Engineer: The target is a Zn-ribbon domain-containing OB-fold protein from a Chloroflexota bacterium.

Target sequence: MENYSMNSNDFFKALEDGALIGSRCLDCGTMAVPQRQICSKCLSSKSKIVHYSGNGSLSAFTVISVPSMWMSEVGYNGKNPYCVGVVALDEGPKISAQILDMDISMPENIQIGTKLTMTTVSHGEDGNRKIHLAFKPV

Starting minibinder: QEFELYIYDDDAWLNQGQAADPDEQEIVDLIKSSKDLRQALKSGSSENAIFKSESGRLYSASVEKIRDKDGKPIYKIRFREN

This is the structural model for those sequences.
């Protein structure tokens, strides 16, 4: 298991390794994602890296699309909807990420509590990959 | 139900105090946590933004770019329960 630091780049390094990391405060036990050196609850600087399973549930979401009539007037030819959700990790912390592989055309049908698992989206060329955390239904 | 929040171009927030409504606080937290969401709201695509809270309630969002008392651009985001 790789040693990861509280440096923000290590969150993304962990994603490249297939891991989702955070931190736990050694003084109050508060867990965070991404990892934080300073505990958000008690302000202790005593935090330790932890690994999360990558599993969770959908706690909240938004679906954003561009109105097609307005887009037609400015030269766009359709909608580009996407979904950002708050994922409640099984271990307790919540994190926002894009939600993939869901039918977002009818948001009223998307159920809070939907079981999710982590995935990644990467874009890159020859050594300049950018990796992003995402989630998808189990 | 209906509530509003305000975001500057540089993502600074107007002090809104603490939200009494759990749905409002959840939506605020989601927007604070996602730069992509903030950019999408600011781009004018937010007319079709739908939020669903942990309570299961749906909210429609509207965004208006206005100016604060000093003339600085700011985005007013109003949420209305469907």
């Amino acid at each position: 298991m790789e040693n990861y630091s509280m440096n923000s780049n290590d969150f993304f390094k962990a994603l490249e390794d297939g891991a989702l990391i955070g931190s736990r405060c050694l003084d109050c036990g508060t867990m965070a994602v991404p990892q934080r050196q300073i505990c958000s609850k008690c302000l202790s600087s005593k935090s330790k890296i932890v690994h999360y399973s990558g599993n969770g549930s959908l706690s909240a979401f938004t679906v954003i699309s561009v109105p097609s009539m307005w887009m037609s007037e400015v030269g766009y030819n359709g909608k580009n909807p996407y979904c950002v959700g708050v994922v409640a990790l099984d271990e307790g912390p919540k994190i926002s990420a894009q939600i993939l592989d869901m039918d977002i055309s009818m948001p009223e049908n998307i159920q809070i509590g939907t079981k999710l698992t982590m995935t990644t989206v990467s874009h890159g060329e020859d050594g300049n990959r950018k990796i992003h955390l995402a989630f998808k239904p189990v | 139900q209906e509530f509003e929040l305000y975001i500057y171009d540089d993502d600074a927030w107007l002090n809104q105090g603490q939200a009494a409504d759990p749905d409002e606080q959840e939506i605020v937290d989601l927007i604070k946590s996602s730069k992509d969401l903030r950019q999408a709201l600011k781009s004018g695509s937010s007319e079709n933004a739908i939020f669903k809270s942990e309570s299961g309630r749906l909210y429609s969002a509207s965004v208006e770019k206005i100016r604060d008392k000093d003339g600085k651009p700011i985005y007013k985001i109003r949420f209305r329960e469907n």

Analyst: All structures and outcomes here come from a prediction model, with nothing measured in a lab.

Engineer: What does L to F at position 30 do? In the binder's first helix, L30 rests against target F61, T62 and V86.

Analyst: It brings a large predicted gain and becomes the running best. F30 keeps those contacts and also reaches target A60, V84 and G85, so the ring probably fills this largely nonpolar patch better. Nearby contacts shift too, with binder A40 and S43 now meeting target P67.

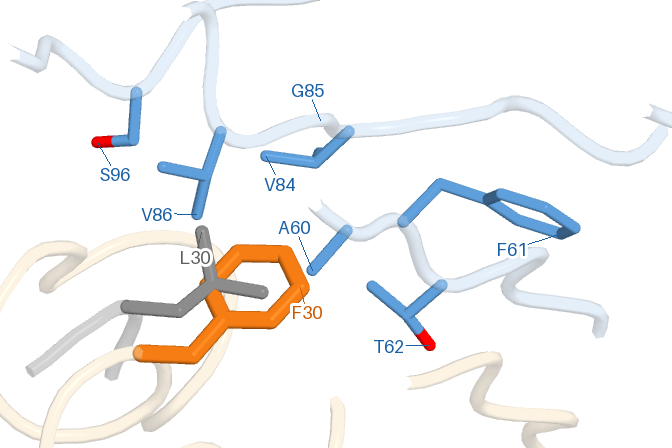
L to F at position 30, with the old side chain gray, the new one orange and target residues, including F61, T62, V84 and V86, blue. Only one of the repeated predictions is pictured each time, with dashes for its possible hydrogen bonds; the text counts only contacts that most of the models share.

Engineer: And F to D at position 30, replacing the ring that spans that patch?

Analyst: The variant is far less likely to bind, by the model, and F30 stays. The binder cannot be placed reliably. A short, charged side chain presumably loses the ring's packing and is costly to bury there.

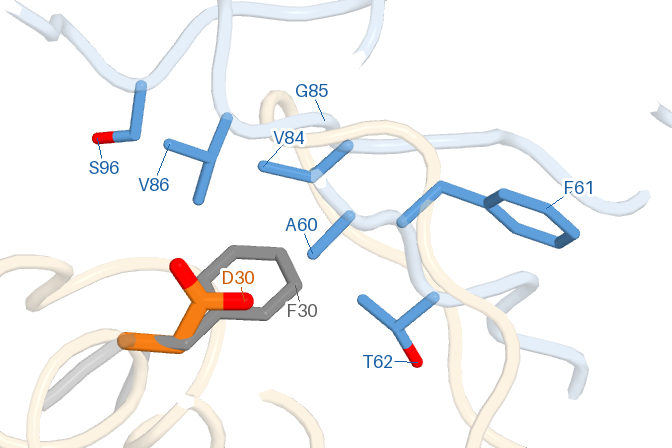
F to D at position 30, overlaid on the earlier design's pose beside target F61, T62, V84 and V86.

Engineer: What about A to S at position 40? In the binder's second helix, A40 nestles against target I64, P67 and S68.

Analyst: That scores below the running best and is dropped. S40 still touches target I64 and P67 and hydrogen-bonds to the backbone of V66, but binder S43 loses its bond to the target's P67 backbone. In this setting, the new bond may not repay the disturbance.

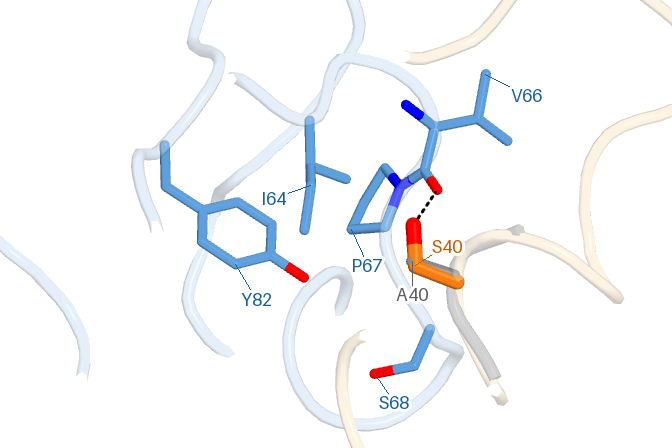
A to S at position 40, with target I64, V66, P67 and S68.

Engineer: Next come S to R at position 43 and I to E at position 66. Binder S43, in the second helix, bonds to the backbone of target P67. Binder I66, in the third strand, has no lasting target contact.

Analyst: The calculation strongly favors the pair, and both changes carry forward. R43 hydrogen-bonds to the backbones of target P67 and S68 and lies against S68, while binder D36 gains packing with target Y82. Binder E66 stays off the interface. Arginine's reach along the target loop is the likelier explanation, but neither change is tested alone.

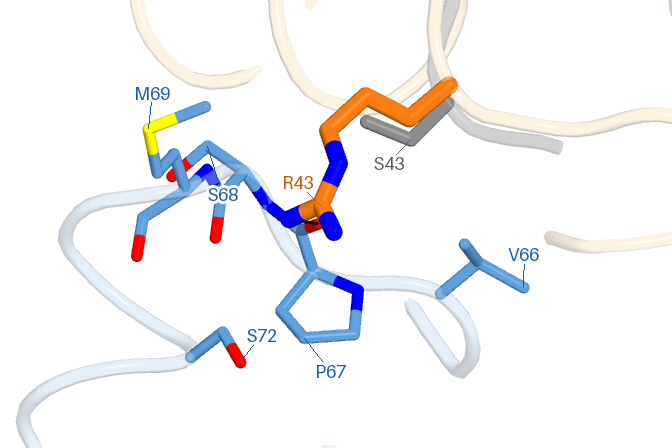
S to R at position 43, with target V66, P67, S68 and M69.

Engineer: How does Q to E at position 39 fare? This second-helix residue only grazes target S68 and W70.

Analyst: It scores about level with the running best and is not kept. E39 just brushes target S68, probably too lightly for its charge to matter.

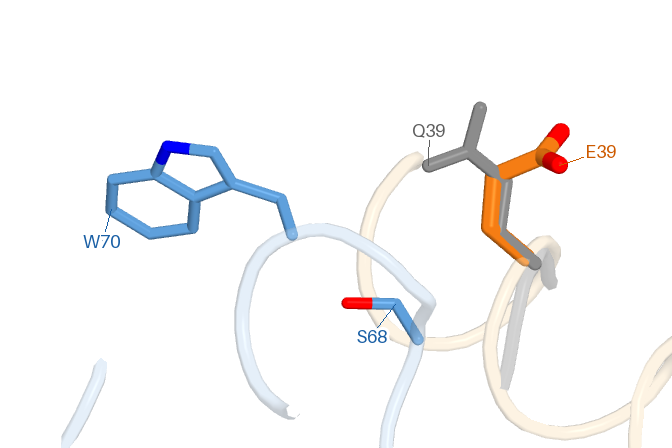
Q to E at position 39, with target S68 and W70.

Engineer: And D to R at position 36? In the same helix, D36 hydrogen-bonds to target S68, W70 and Y82 and leans on both rings.

Analyst: That is a large predicted loss, so D36 stays. The model finds no dependable arrangement from which to read new contacts. A long, positive side chain probably cannot replace a compact hydrogen-bond acceptor among those donors.

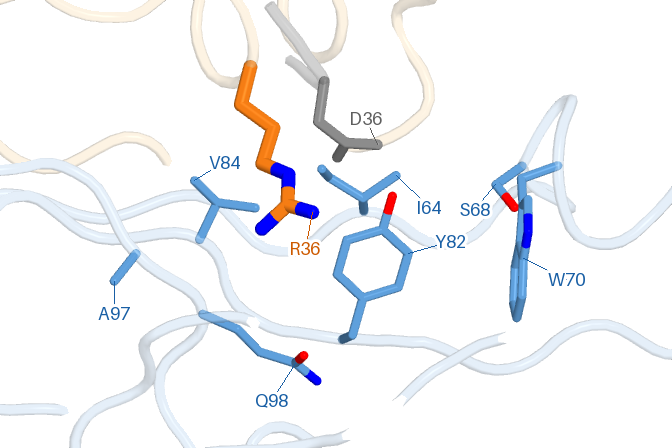
D to R at position 36, with target residues including S68, W70 and Y82.

Engineer: What about S to V at position 53, in the binder's second strand? S53 makes glancing contact with target S59, A60 and I112.

Analyst: This variant scores above the running best and replaces it. V53 touches the same residues just as lightly. Binder E54 gains a salt bridge to target K94, one also seen in the starting design, while binder L58 loses contact with target P107. Valine suits strands and may steady this segment, though its own contacts do not explain the gain.

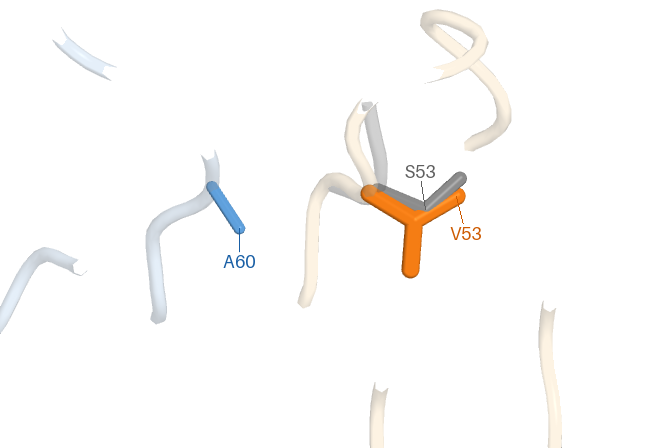
S to V at position 53, with target A60.

Engineer: Now take D to W at position 36 with L to K at position 58. Binder D36 currently bonds to target S68 and Y82, and binder L58, in the third strand, lies against target E108.

Analyst: The pair is strongly disfavored by the calculation and is discarded. W36 contacts target I64, W70, M71, Y76 and Y82 but lacks the aspartate's hydrogen bonds, and K58 has no stable contact. Binder A40 and R43 also lose contacts with the target loop around P67. The bulky ring may push that loop away, although either change could contribute to the loss.

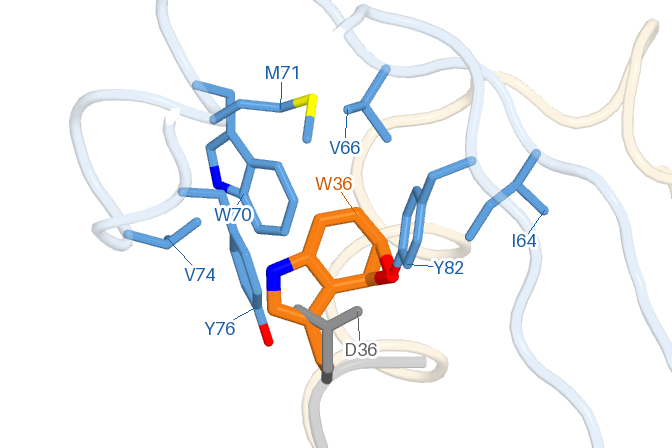
D to W at position 36, with target I64, W70, M71, Y76 and Y82.

Engineer: What does E to K at position 64 do? This residue in the binder's third strand has no regular partner on the target.

Analyst: The prediction hardly moves, and the change is left out. K64 finds no partner either, which probably explains why reversing the charge is tolerated.

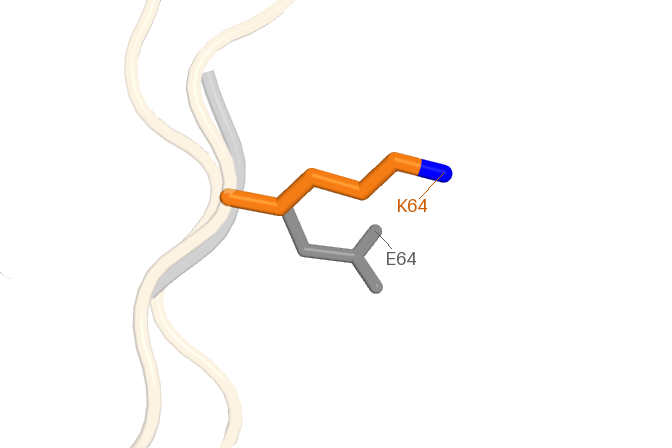
E to K at position 64, with no target residue near enough to draw.

Engineer: How about A to S at position 40 with I to L at position 50? Binder A40 touches target I64, P67 and S68. In the second strand, binder I50 bonds through its backbone to target T62 and V63 and touches P107.

Analyst: There is no clear predicted gain or loss, and neither is kept. S40 trades its packing for a hydrogen bond to the target's V66 backbone, while L50 preserves the isoleucine's contacts. Serine's earlier penalty is not evident, perhaps because binder R43 now holds the target loop.

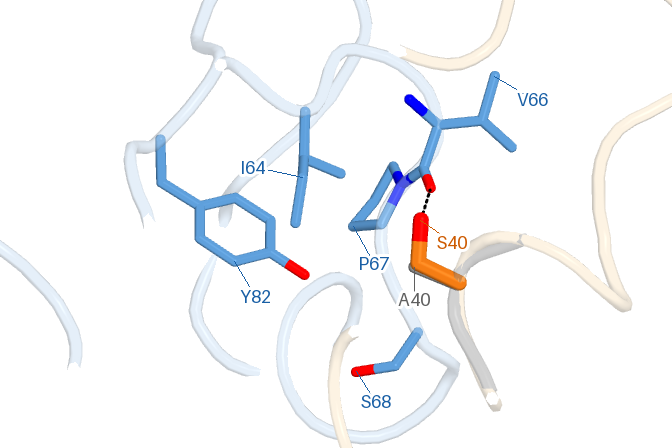
A to S at position 40, near target I64, V66, P67 and S68.

Engineer: And A to N at position 19, a binder loop residue with no sustained target contact?

Analyst: It is about as likely to bind, by the model, so A19 stays. N19 does not engage the target either, apparently leaving its amide nothing to add.

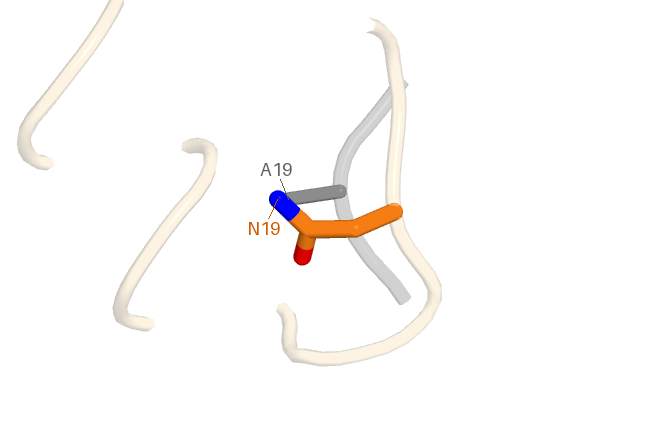
A to N at position 19, with no target residue within drawing range.

Engineer: What about Q to K at position 18 with A to S at position 40? Binder Q18 is in a loop off the interface, while A40 sits against target I64, P67 and S68.

Analyst: The variant roughly ties with the running best, which stands. K18 makes no lasting contact, and S40 again swaps packing for a bond to the target's V66 backbone. This fits the idea that serine's cost depends on the rest of the binder.

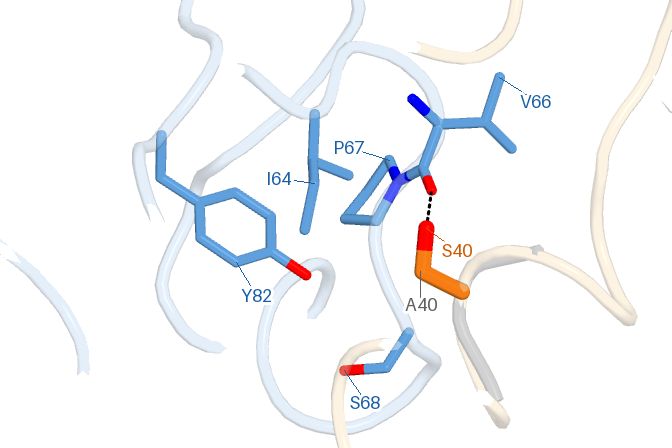
A to S at position 40, alongside target I64, V66, P67 and S68.

Engineer: What happens with Q to E at position 39 now that the binder has V53? Here Q39 only skims target S68.

Analyst: Again the calculation has no real preference, and Q39 remains. E39 skims the same residue, as suits a position on the rim of the interface.

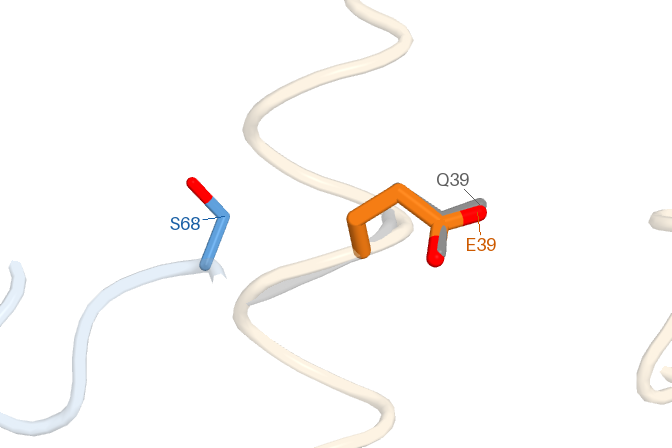
Q to E at position 39, beside target S68.

Engineer: Next are I to L at position 50 and Y to W at position 59. Binder I50 meets target T62, V63 and P107, while binder Y59, in the third strand, has no consistent contact.

Analyst: Together they score on a par with the running best and are set aside. L50 keeps the same contacts, and W59 gains none. A new hydrogen bond from binder E54 to target S59 brings no evident benefit.

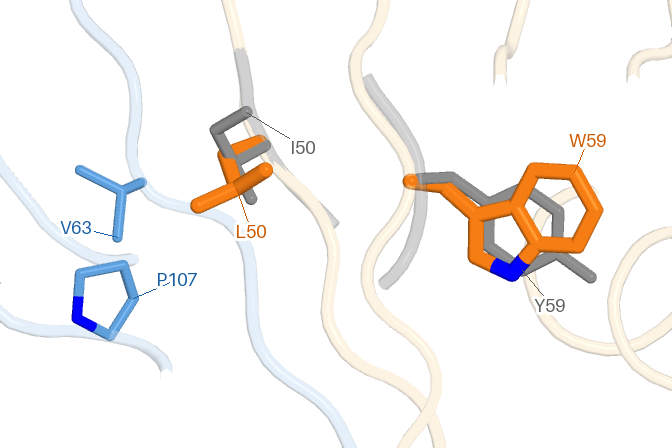
I to L at position 50 and Y to W at position 59, with target V63 and P107.

Engineer: And E to A at position 24 with L to V at position 37? Binder E24, in the first helix, has no settled contact. Binder L37, in the second, presses against target T62 and I64.

Analyst: Predicted binding is essentially unchanged, and neither carries forward. A24 stays off the interface, while V37 touches target V84 instead of T62 and I64. One nonpolar contact may be making up for another.

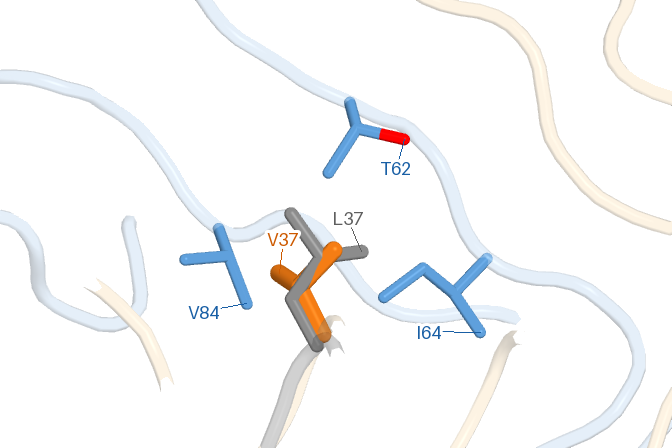
L to V at position 37, with target T62, I64 and V84.

Engineer: What about I to L at position 50 alone, given its bonds to target T62 and V63 and its contact with P107?

Analyst: It comes out even in the calculation, so I50 stays. L50 retains all of those interactions. The hydrogen bonds use the binder's backbone, which is probably why a similar side chain serves equally well.

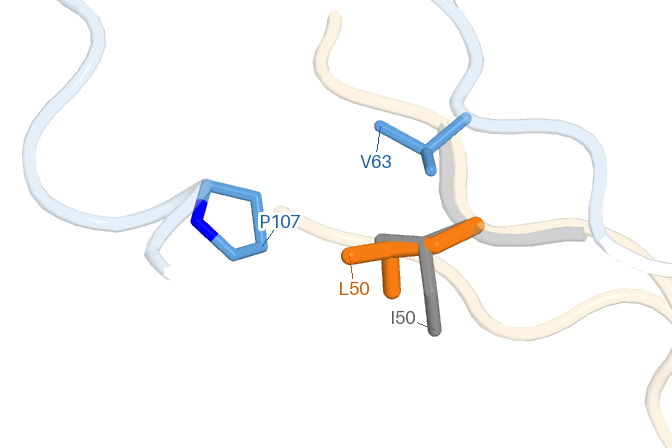
I to L at position 50, with target V63 and P107.

Engineer: How do S to G at position 33 and S to T at position 34 fare? Binder S33 ends the first helix and bonds to target S96 through both backbone and side chain. Binder S34, in the following loop, brushes target V84 and S96.

Analyst: The model rates them about equal to the running best, and they are not adopted. G33 keeps only the backbone bond, while T34 touches and hydrogen-bonds to target S96, possibly replacing the lost hydroxyl. Binder A49 also picks up contact with target I64.

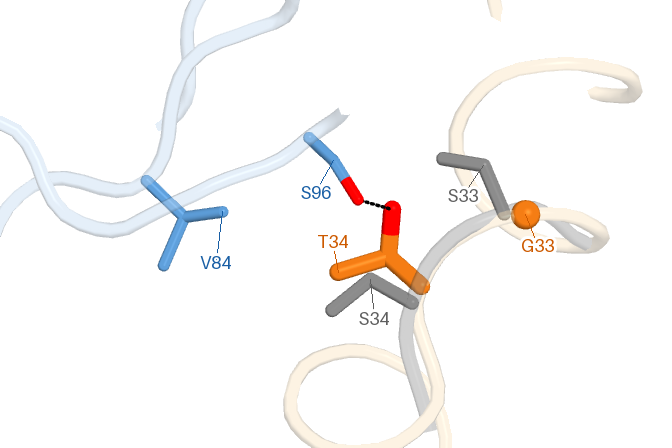
S to G at position 33 and S to T at position 34, with target V84 and S96.

Engineer: What of F to M at position 30 with L to Y at position 58? Binder F30 covers target A60 through T62 and V84 through V86, and binder L58 touches target E108.

Analyst: That scores far below the running best, so both are dropped. M30 no longer reaches target V84 or G85, and binder S33 loses its backbone bond to target S96, though binder I50 adds packing with target V63. Y58 still touches target E108. Losing the ring at position 30 is the likelier cause, but the tyrosine cannot be ruled out.

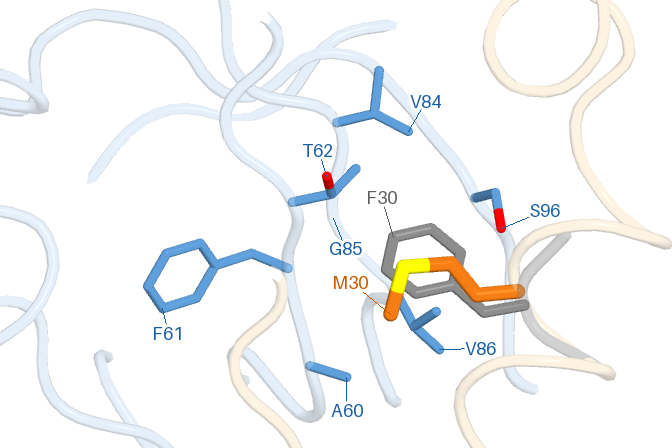
F to M at position 30, with target F61, T62, V84, G85 and V86.

Engineer: And E to A at position 24 by itself, where the glutamate has no stable target contact?

Analyst: The predicted effect is negligible, and E24 stays. A24 makes no stable contact either, and binder A40 loses touch with target I64 at no apparent cost.

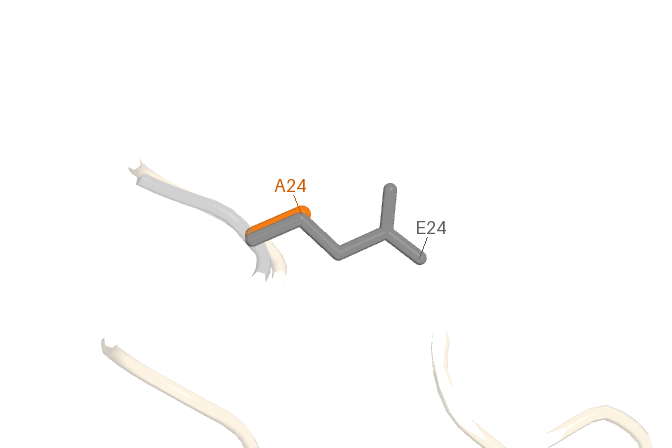
E to A at position 24, with no target residue close enough to show.

Engineer: Which design comes out best overall?

Analyst: The one with L to F at position 30, S to R at position 43, S to V at position 53 and I to E at position 66. By the model, it is far more likely to bind than the start, and its interface is confidently predicted.

Final sequence: QEFELYIYDDDAWLNQGQAADPDEQEIVDFIKSSKDLRQALKRGSSENAIFKVESGRLYSASVEKERDKDGKPIYKIRFREN

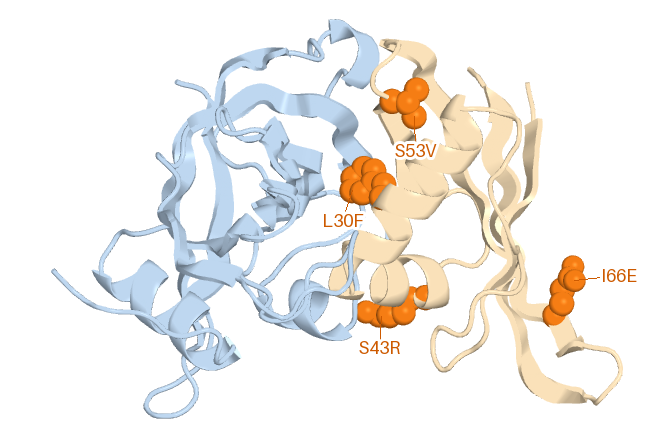
The whole final complex, with the target pale blue, the binder pale orange and the side chains that differ from the start as orange spheres.

Engineer: So what does this target want from a binder?

Analyst: The predictions favor phenylalanine at binder position 30, covering the target strands around F61 and V86. In the second helix, they favor a compact acceptor, D36, for target S68 and Y82, alongside a nonpolar residue at 37 and a small one at 40, where alanine is the safer choice. The long donor R43 reaches the target backbone at P67 and S68, though its predicted gain comes paired with binder E66.

The binder's second strand pairs with the target backbone through N48, I50 and K52, and leucine does as well at 50. Valine is favored at 53, beside the salt bridge from binder E54 to target K94.

The predictions argue against aspartate at binder position 30 and arginine at 36. Methionine at 30 and tryptophan at 36 are also disfavored, each in combination with a replacement of L58. Changes confined to the rim or to positions off the interface make little predicted difference.